# Fitting a nanobody to the strands and helix of CcmA

The site on cell shape determination protein CcmA, from an unclassified Chloroflexota bacterium, poses a mixed chemical problem. Its strands and loops are rich in charged and polar side chains, while a nearby helix offers phenylalanine and leucine. A binder has to cover the greasy groups and find partners for the polar ones it takes out of water.

Target sequence: MAIPQGSNVRADEIIETSIGSSVSMQGILKAEGNIRIDGLFEGKIETAGNVIVGRTGAVAADIVARNVLVAGKVKGNIQAHDRLEIIASGKVLGDIEAITLYIEEGGRHHGQTRMAGDEDADQFLLEGPR

Starting nanobody: QVQLVESGGGLVQAGGSLRLSCAASGFEVRFYLMAWYRQAPGKEREWVAAIRPGDDSTKYADSVKGRFTISRDNAKNTVYLQMNSLKPEDTAVYYCYVGYFGKYWGQGTQVTVSA

A model of the two together, with the target as the first chain:
């Protein structure tokens, strides 16, 4: 059975950091590029790029990223500066914040949802990078 | 815990310049939207400038374009507002802002521009 890859959260296909399905890690992951997690990660994830939680991935962490795609499990708060996508296999337990939220049929979320606020600065995020 | 401390305000003559600083703690400024707001007496707080996480692209309110520059120094975890060609209507308390799982403002720093 093929594991779904990050569908089209963003066109950036280069993964700077990949945590494989057999890996278990704890800590604070800070990066500038894209991160894919197919294993167990606990702690905090902060990146300027995208985060993909693969179908086998289990993340117990707060996540801040440009775009976040969830095919596996996330327990923690997610702040996506642009798009949060939860596909059919994805499950999120925690509060989420995004400008655009997509939840595919079958995807699950328990927690509060905050869309981009009414502050003028947050509207800058809506313009996105080109 | 999230903290934002503004500094650099003061009294300046019209046409002058000031640089405001916002020292951040509890998070790294490079991963979050940072902005400056201002509030003149009797007026609503208004957005002035913003800088994006990642590519550090910037946007400004029309009233300050060409005069103000927002920038970020990740090593010092500090955001700046360079204010040039100041006008009396720029007189306000200036607030640093971060979108960090919510909305946070600092205590503000007073800028007064005399004619």
């Amino acid at each position: 059975m093929a594991i779904p890859q990050g569908s089209n959260v963003r066109a950036d296909e280069i993964i700077e950091t990949s945590i494989g399905s057999s890996v278990s890690m704890q800590g604070i992951l800070k990066a500038e590029g894209n991160i894919r997690i197919d294993g167990l990660f606990e702690g905090k994830i902060e990146t300027a790029g995208n985060v993909i939680v693969g179908r086998t991935g289990a993340v117990a962490a707060d996540i801040v990223a440009r775009n976040v795609l969830v095919a596996g499990k996330v327990k923690g708060n997610i702040q996506a500066h642009d798009r949060l996508e939860i596909i059919a296999s994805g499950k999120v337990l925690g509060d989420i914040e995004a400008i655009t939220l997509y939840i595919e049929e079958g995807g699950r979320h328990h927690g509060q949802t905050r869309m981009a606020g009414d502050e003028d600065a947050d509207q800058f995020l809506l313009e996105g990078p080109r | 815990q999230v903290q934002l401390v503004e500094s650099g305000g003061g009294l300046v003559q019209a046409g002058g310049s000031l640089r405001l600083s916002c020292a951040a703690s509890g998070f790294e400024v490079r991963f979050y939207l940072m902005a400056w707001y201002r509030q003149a007496p009797g007026k609503e707080r208004e957005w002035v400038a913003a800088i994006r996480p990642g590519d550090d692209s910037t946007k400004y309110a029309d009233s300050v374009k060409g005069r103000f520059t927002i920038s970020r120094d990740n090593a010092k975890n500090t955001v700046y507002l360079q204010m040039n060609s100041l006008k009396p209507e720029d007189t306000a308390v200036y607030y640093c802002y971060v979108g960090y799982f919510g909305k946070y403002w600092g205590q503000g720093t007073q800028v007064t521009v005399s004619a």

All structures and outcomes here are computed predictions, and no binding has been measured. Numbering runs sequentially along each chain, without an antibody scheme. Every edit is made in the binder, and each mutant is compared with the reference, the best design so far.

## CDR1 against the target's strands

When you put F31L into the binder, predicted affinity falls sharply. In the reference, F31 rests against target K30, E46 and T47 and makes a backbone hydrogen bond to target H81. The mutant cannot be placed reliably, which suggests that leucine is a poor substitute for the broad, flat ring.

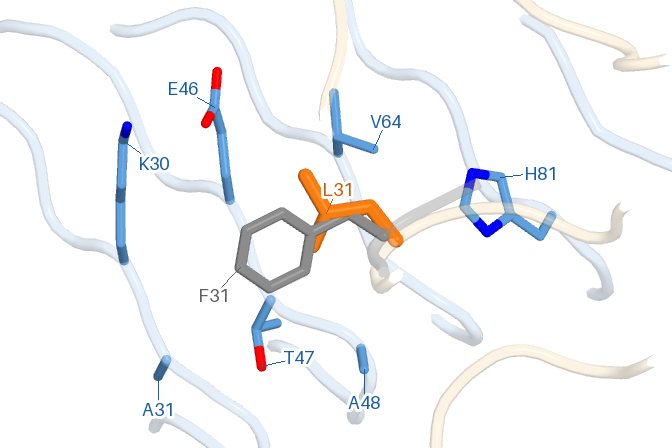
F31L, with the old side chain in gray, the new one in orange, and target residues including K30, E46 and T47 in blue. Dashes in these pictures mark polar contacts in a single prediction; the description keeps to bonds found in a majority of the models.

The F31I and I51V mutant looks like a much worse binder than the reference in the prediction. No trustworthy pose emerges. Binder I51 only grazes target F124 beforehand, so the missing ring at position 31 is the likelier cause, though the edits are not separated.

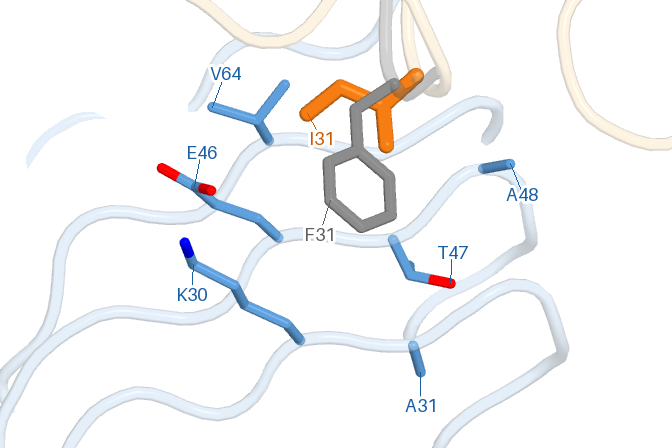
F31I beside target K30, E46, T47 and V64.

## Around the edges of the binding loops

For G54Q, the predicted verdict is a loss. Binder G54, in CDR2, just brushes target A48, whereas glutamine lies against target R66. The added contact does not explain the decline; perhaps the loop needs glycine's backbone freedom.

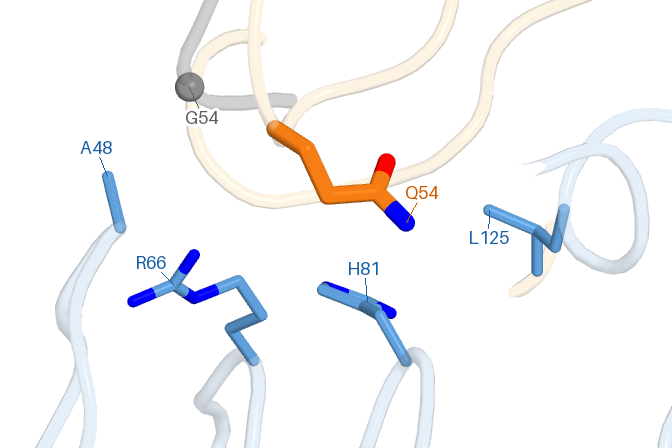
G54Q with target A48, R66, H81 and L125.

With E28P in the binder, modelled affinity drops steeply. E28, in CDR1, leans on target K30 and forms a salt bridge with it, and the mutant has no dependable pose. Proline both removes the charge and restricts the backbone, and either could be responsible.

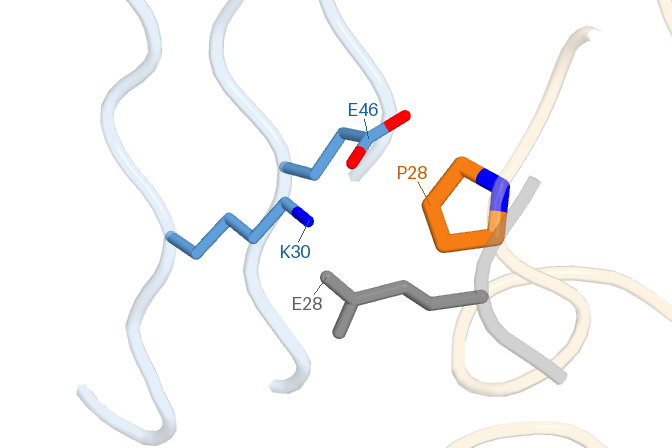
E28P near target K30 and E46.

The Y100N mutant is predicted to bind far less well than the reference. Y100, in CDR3, only skims target K44 and Q79, and asparagine is similarly aloof from target Q79 and E97. However, binder G99 and F101 both lose their backbone hydrogen bonds to target Q79, even as F101 reaches target D95. A residue with little direct contact may still hold its neighbours in position.

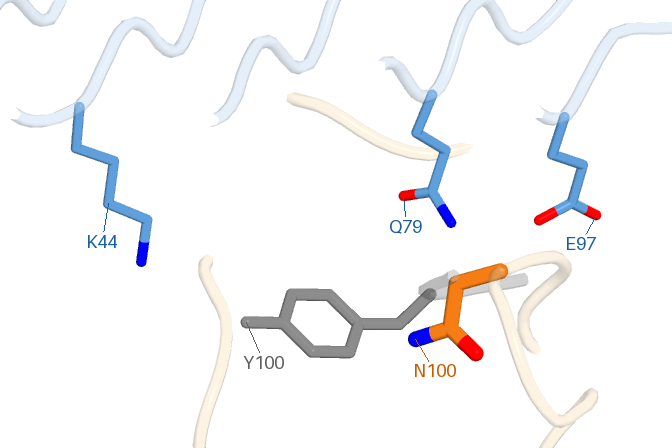
Y100N among target K44, Q79 and E97.

## CDR1 and CDR2 beside the target's helix

Pairing E28W with L33F gives a large computed loss. The reference has E28 paired with target K30 and L33 nestled against target A121 and L125. The mutant gives up a charge, adds bulk at both positions and cannot be positioned with confidence, so this result alone cannot assign the blame.

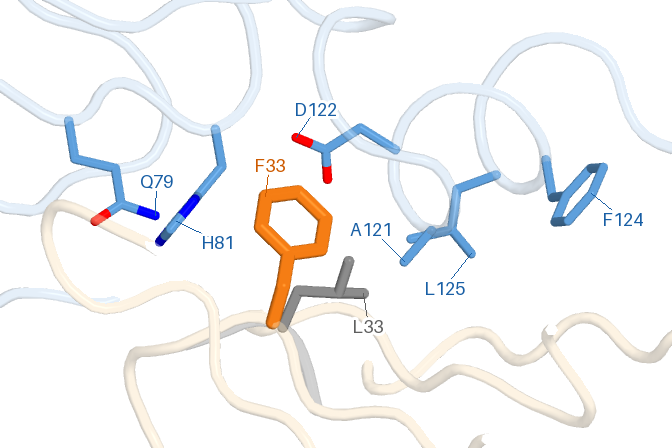
L33F with target A121, D122, F124 and L125.

When R52V and G102N go in together, predicted affinity falls. Binder R52 hydrogen-bonds to the backbone of target F124 and L125 and lies along them and G128, while binder G102 hardly meets target E97. Neither replacement keeps a stable contact. The binder shifts, and its K59 loses both target F124 and a salt bridge to target E127. Valine's short, nonpolar side chain is a plausible cause, but G102N may contribute.

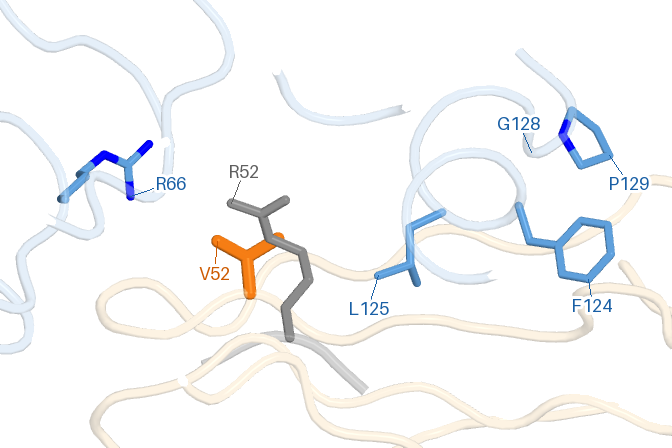
R52V beside target F124, L125 and G128.

The R52K and P53A mutant is modelled as a much weaker binder than the reference. Lysine still lies against target F124 and L125 but lacks arginine's hydrogen bonds to their backbone, and alanine retains little of proline's contact with target H81. Binder F101 also loses its backbone bond to target Q79. Keeping the positive charge is apparently not enough in this pair.

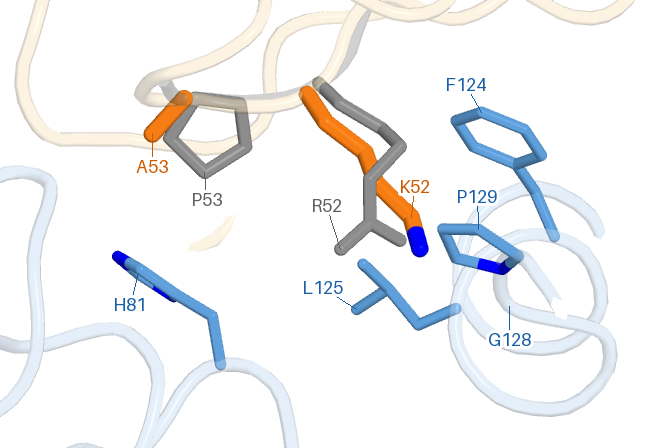
R52K and P53A with target H81, F124 and L125.

For A35F with P53L, the computed verdict is a heavy loss. In the reference, A35 is just within reach of target A121, and P53 sits against target H81. The mutant has no convincing pose to inspect. Larger side chains may crowd the interface, or CDR2 may depend on proline's rigidity.

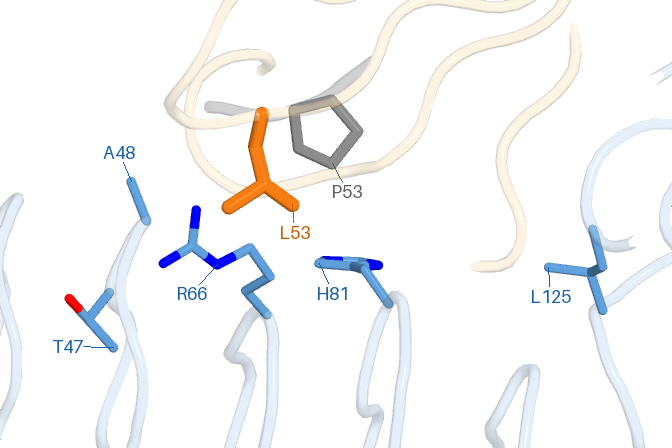
P53L near target A48, R66 and H81.

## CDR3 along the strand

Put Y100F and F101Y into the binder, and expected affinity falls a long way. Position 100 goes from light contact with target K44 and Q79 to resting on target H81 and E97. Position 101 gives up its packing on target N77, I78 and Q79 and its backbone bond to Q79, leaving only glancing contact with target Q79 and R114. Moving a hydroxyl between adjacent rings seems enough to unseat the loop.

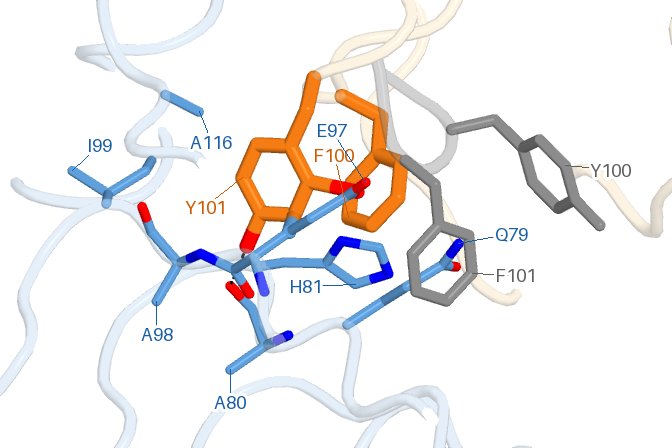
Y100F and F101Y, with the old binder laid onto the new pose, near target Q79, H81 and E97.

## The helix and its surroundings

The D55W mutant looks neither better nor worse than the reference in predicted binding, and it is not kept. Binder D55 scarcely reaches target P129, while tryptophan settles against target R66. Elsewhere, hydrogen bonds from binder R52 to target F124 and from binder Y97 to target D122 disappear, as does the packing of binder F101 on target I78. The gain and losses may cancel.

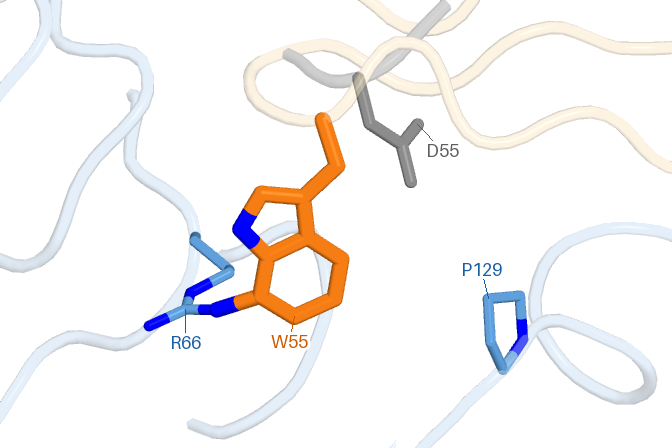
D55W with target R66 and P129.

For L33F alone, the predicted verdict is a gain, and this mutant becomes the reference. Where leucine contacts target A121 and L125, phenylalanine meets target F124 in a shifted pose. Binder R52 gains a salt bridge to target D82 and loses its bond to the F124 backbone, while binder Y37 lets go of target A121. Packing one aromatic ring against another plausibly pays for the rearrangement. The earlier loss with E28W and L33F now points to E28W, alone or in combination.

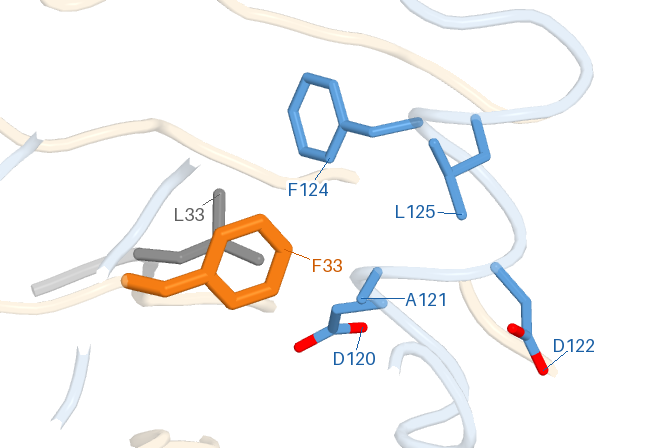
L33F among target A121, F124 and L125.

## The CDR1 side of the site

When you add F31I and T58F, predicted affinity falls sharply. Binder T58 has no lasting target contact to lose, whereas F31 still covers target K30, E46 and T47. The mutant's placement is uncertain, as with the earlier replacements of F31. That pattern suggests a need for the ring, although T58F is not tested alone.

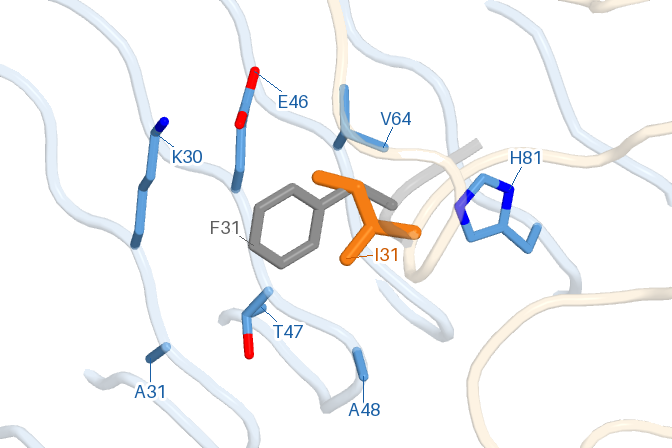
F31I near target K30, E46, T47 and H81.

The R30Q mutant is expected to bind less well than the reference. R30 forms a salt bridge with target E32, and neutral glutamine finds no regular partner. As the pose moves, binder K103 gains a salt bridge to target E119 and binder F101 loses contact with target I63. The new charge pair apparently does not make up for what is lost.

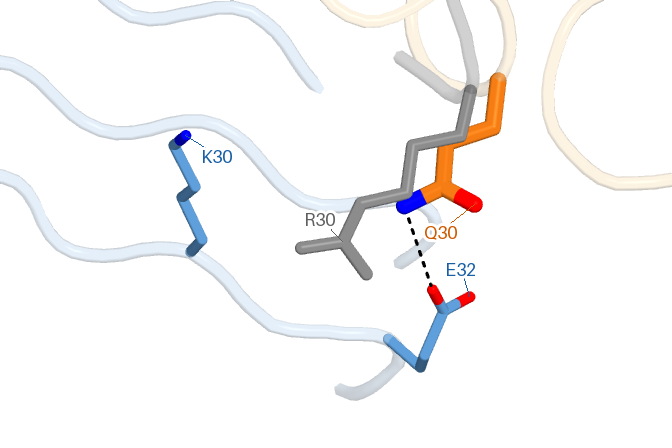
R30Q beside target K30 and E32.

## The acidic patch and the target's tail

For K59Y with G99R, the computed verdict is a gain, and both edits join L33F in the reference. Binder K59, which lies against target Q123 before these edits, gives way to a tyrosine resting on target G128 and P129. Arginine at binder position 99 keeps glycine's backbone bond to target Q79 and adds salt bridges to target E97 and D122. The pose adjusts, bringing binder F33 onto target L125 as well. A cation between acids and a ring against proline both make chemical sense, but neither edit can be credited separately.

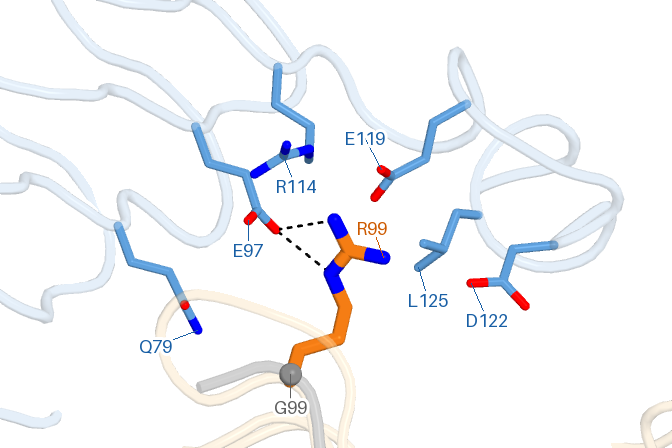
G99R with target Q79, E97 and D122.

## The whole interface

The best design carries L33F, K59Y and G99R. It is predicted to bind far better than the start, with moderate confidence in the modelled interface.

Final sequence: QVQLVESGGGLVQAGGSLRLSCAASGFEVRFYFMAWYRQAPGKEREWVAAIRPGDDSTYYADSVKGRFTISRDNAKNTVYLQMNSLKPEDTAVYYCYVRYFGKYWGQGTQVTVSA

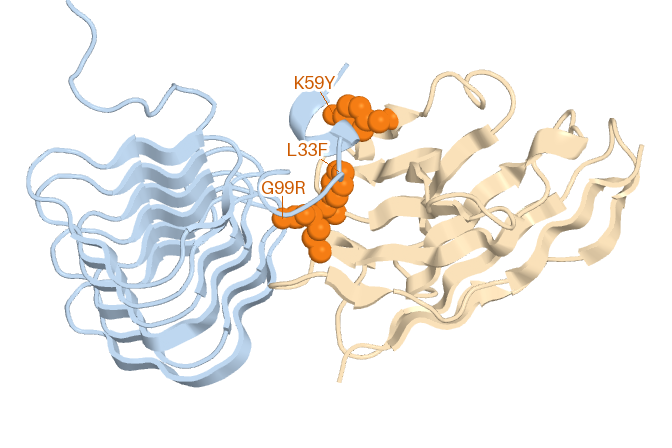
The final complex, with the target in pale blue, the binder in pale orange, and the side chains from L33F, K59Y and G99R as orange spheres.

Along the target's strands, the predictions favor phenylalanine at binder positions 31 and 101, with backbone hydrogen bonds from positions 99 and 101 to target Q79 and a tyrosine between them. At the helix, they favor an aromatic ring at position 33, which joins binder A35, Y37, W47 and A50 around target F124.

Around these patches, the favored design matches charges: binder E28 with target K30, binder R30 with target E32, and binder R52 with target D82. Arginine at position 99 and tyrosine at 59 are supported as a pair.

The predictions argue against leucine or isoleucine at position 31, removing the paired charges, or disturbing CDR3's hold on the strand. Binder G54 is best left alone, as is P53, although the latter is only changed alongside other edits. Reaching for target R66 from position 54 or 55 brings no predicted benefit, so weigh each new contact against what the rest of the interface gives up.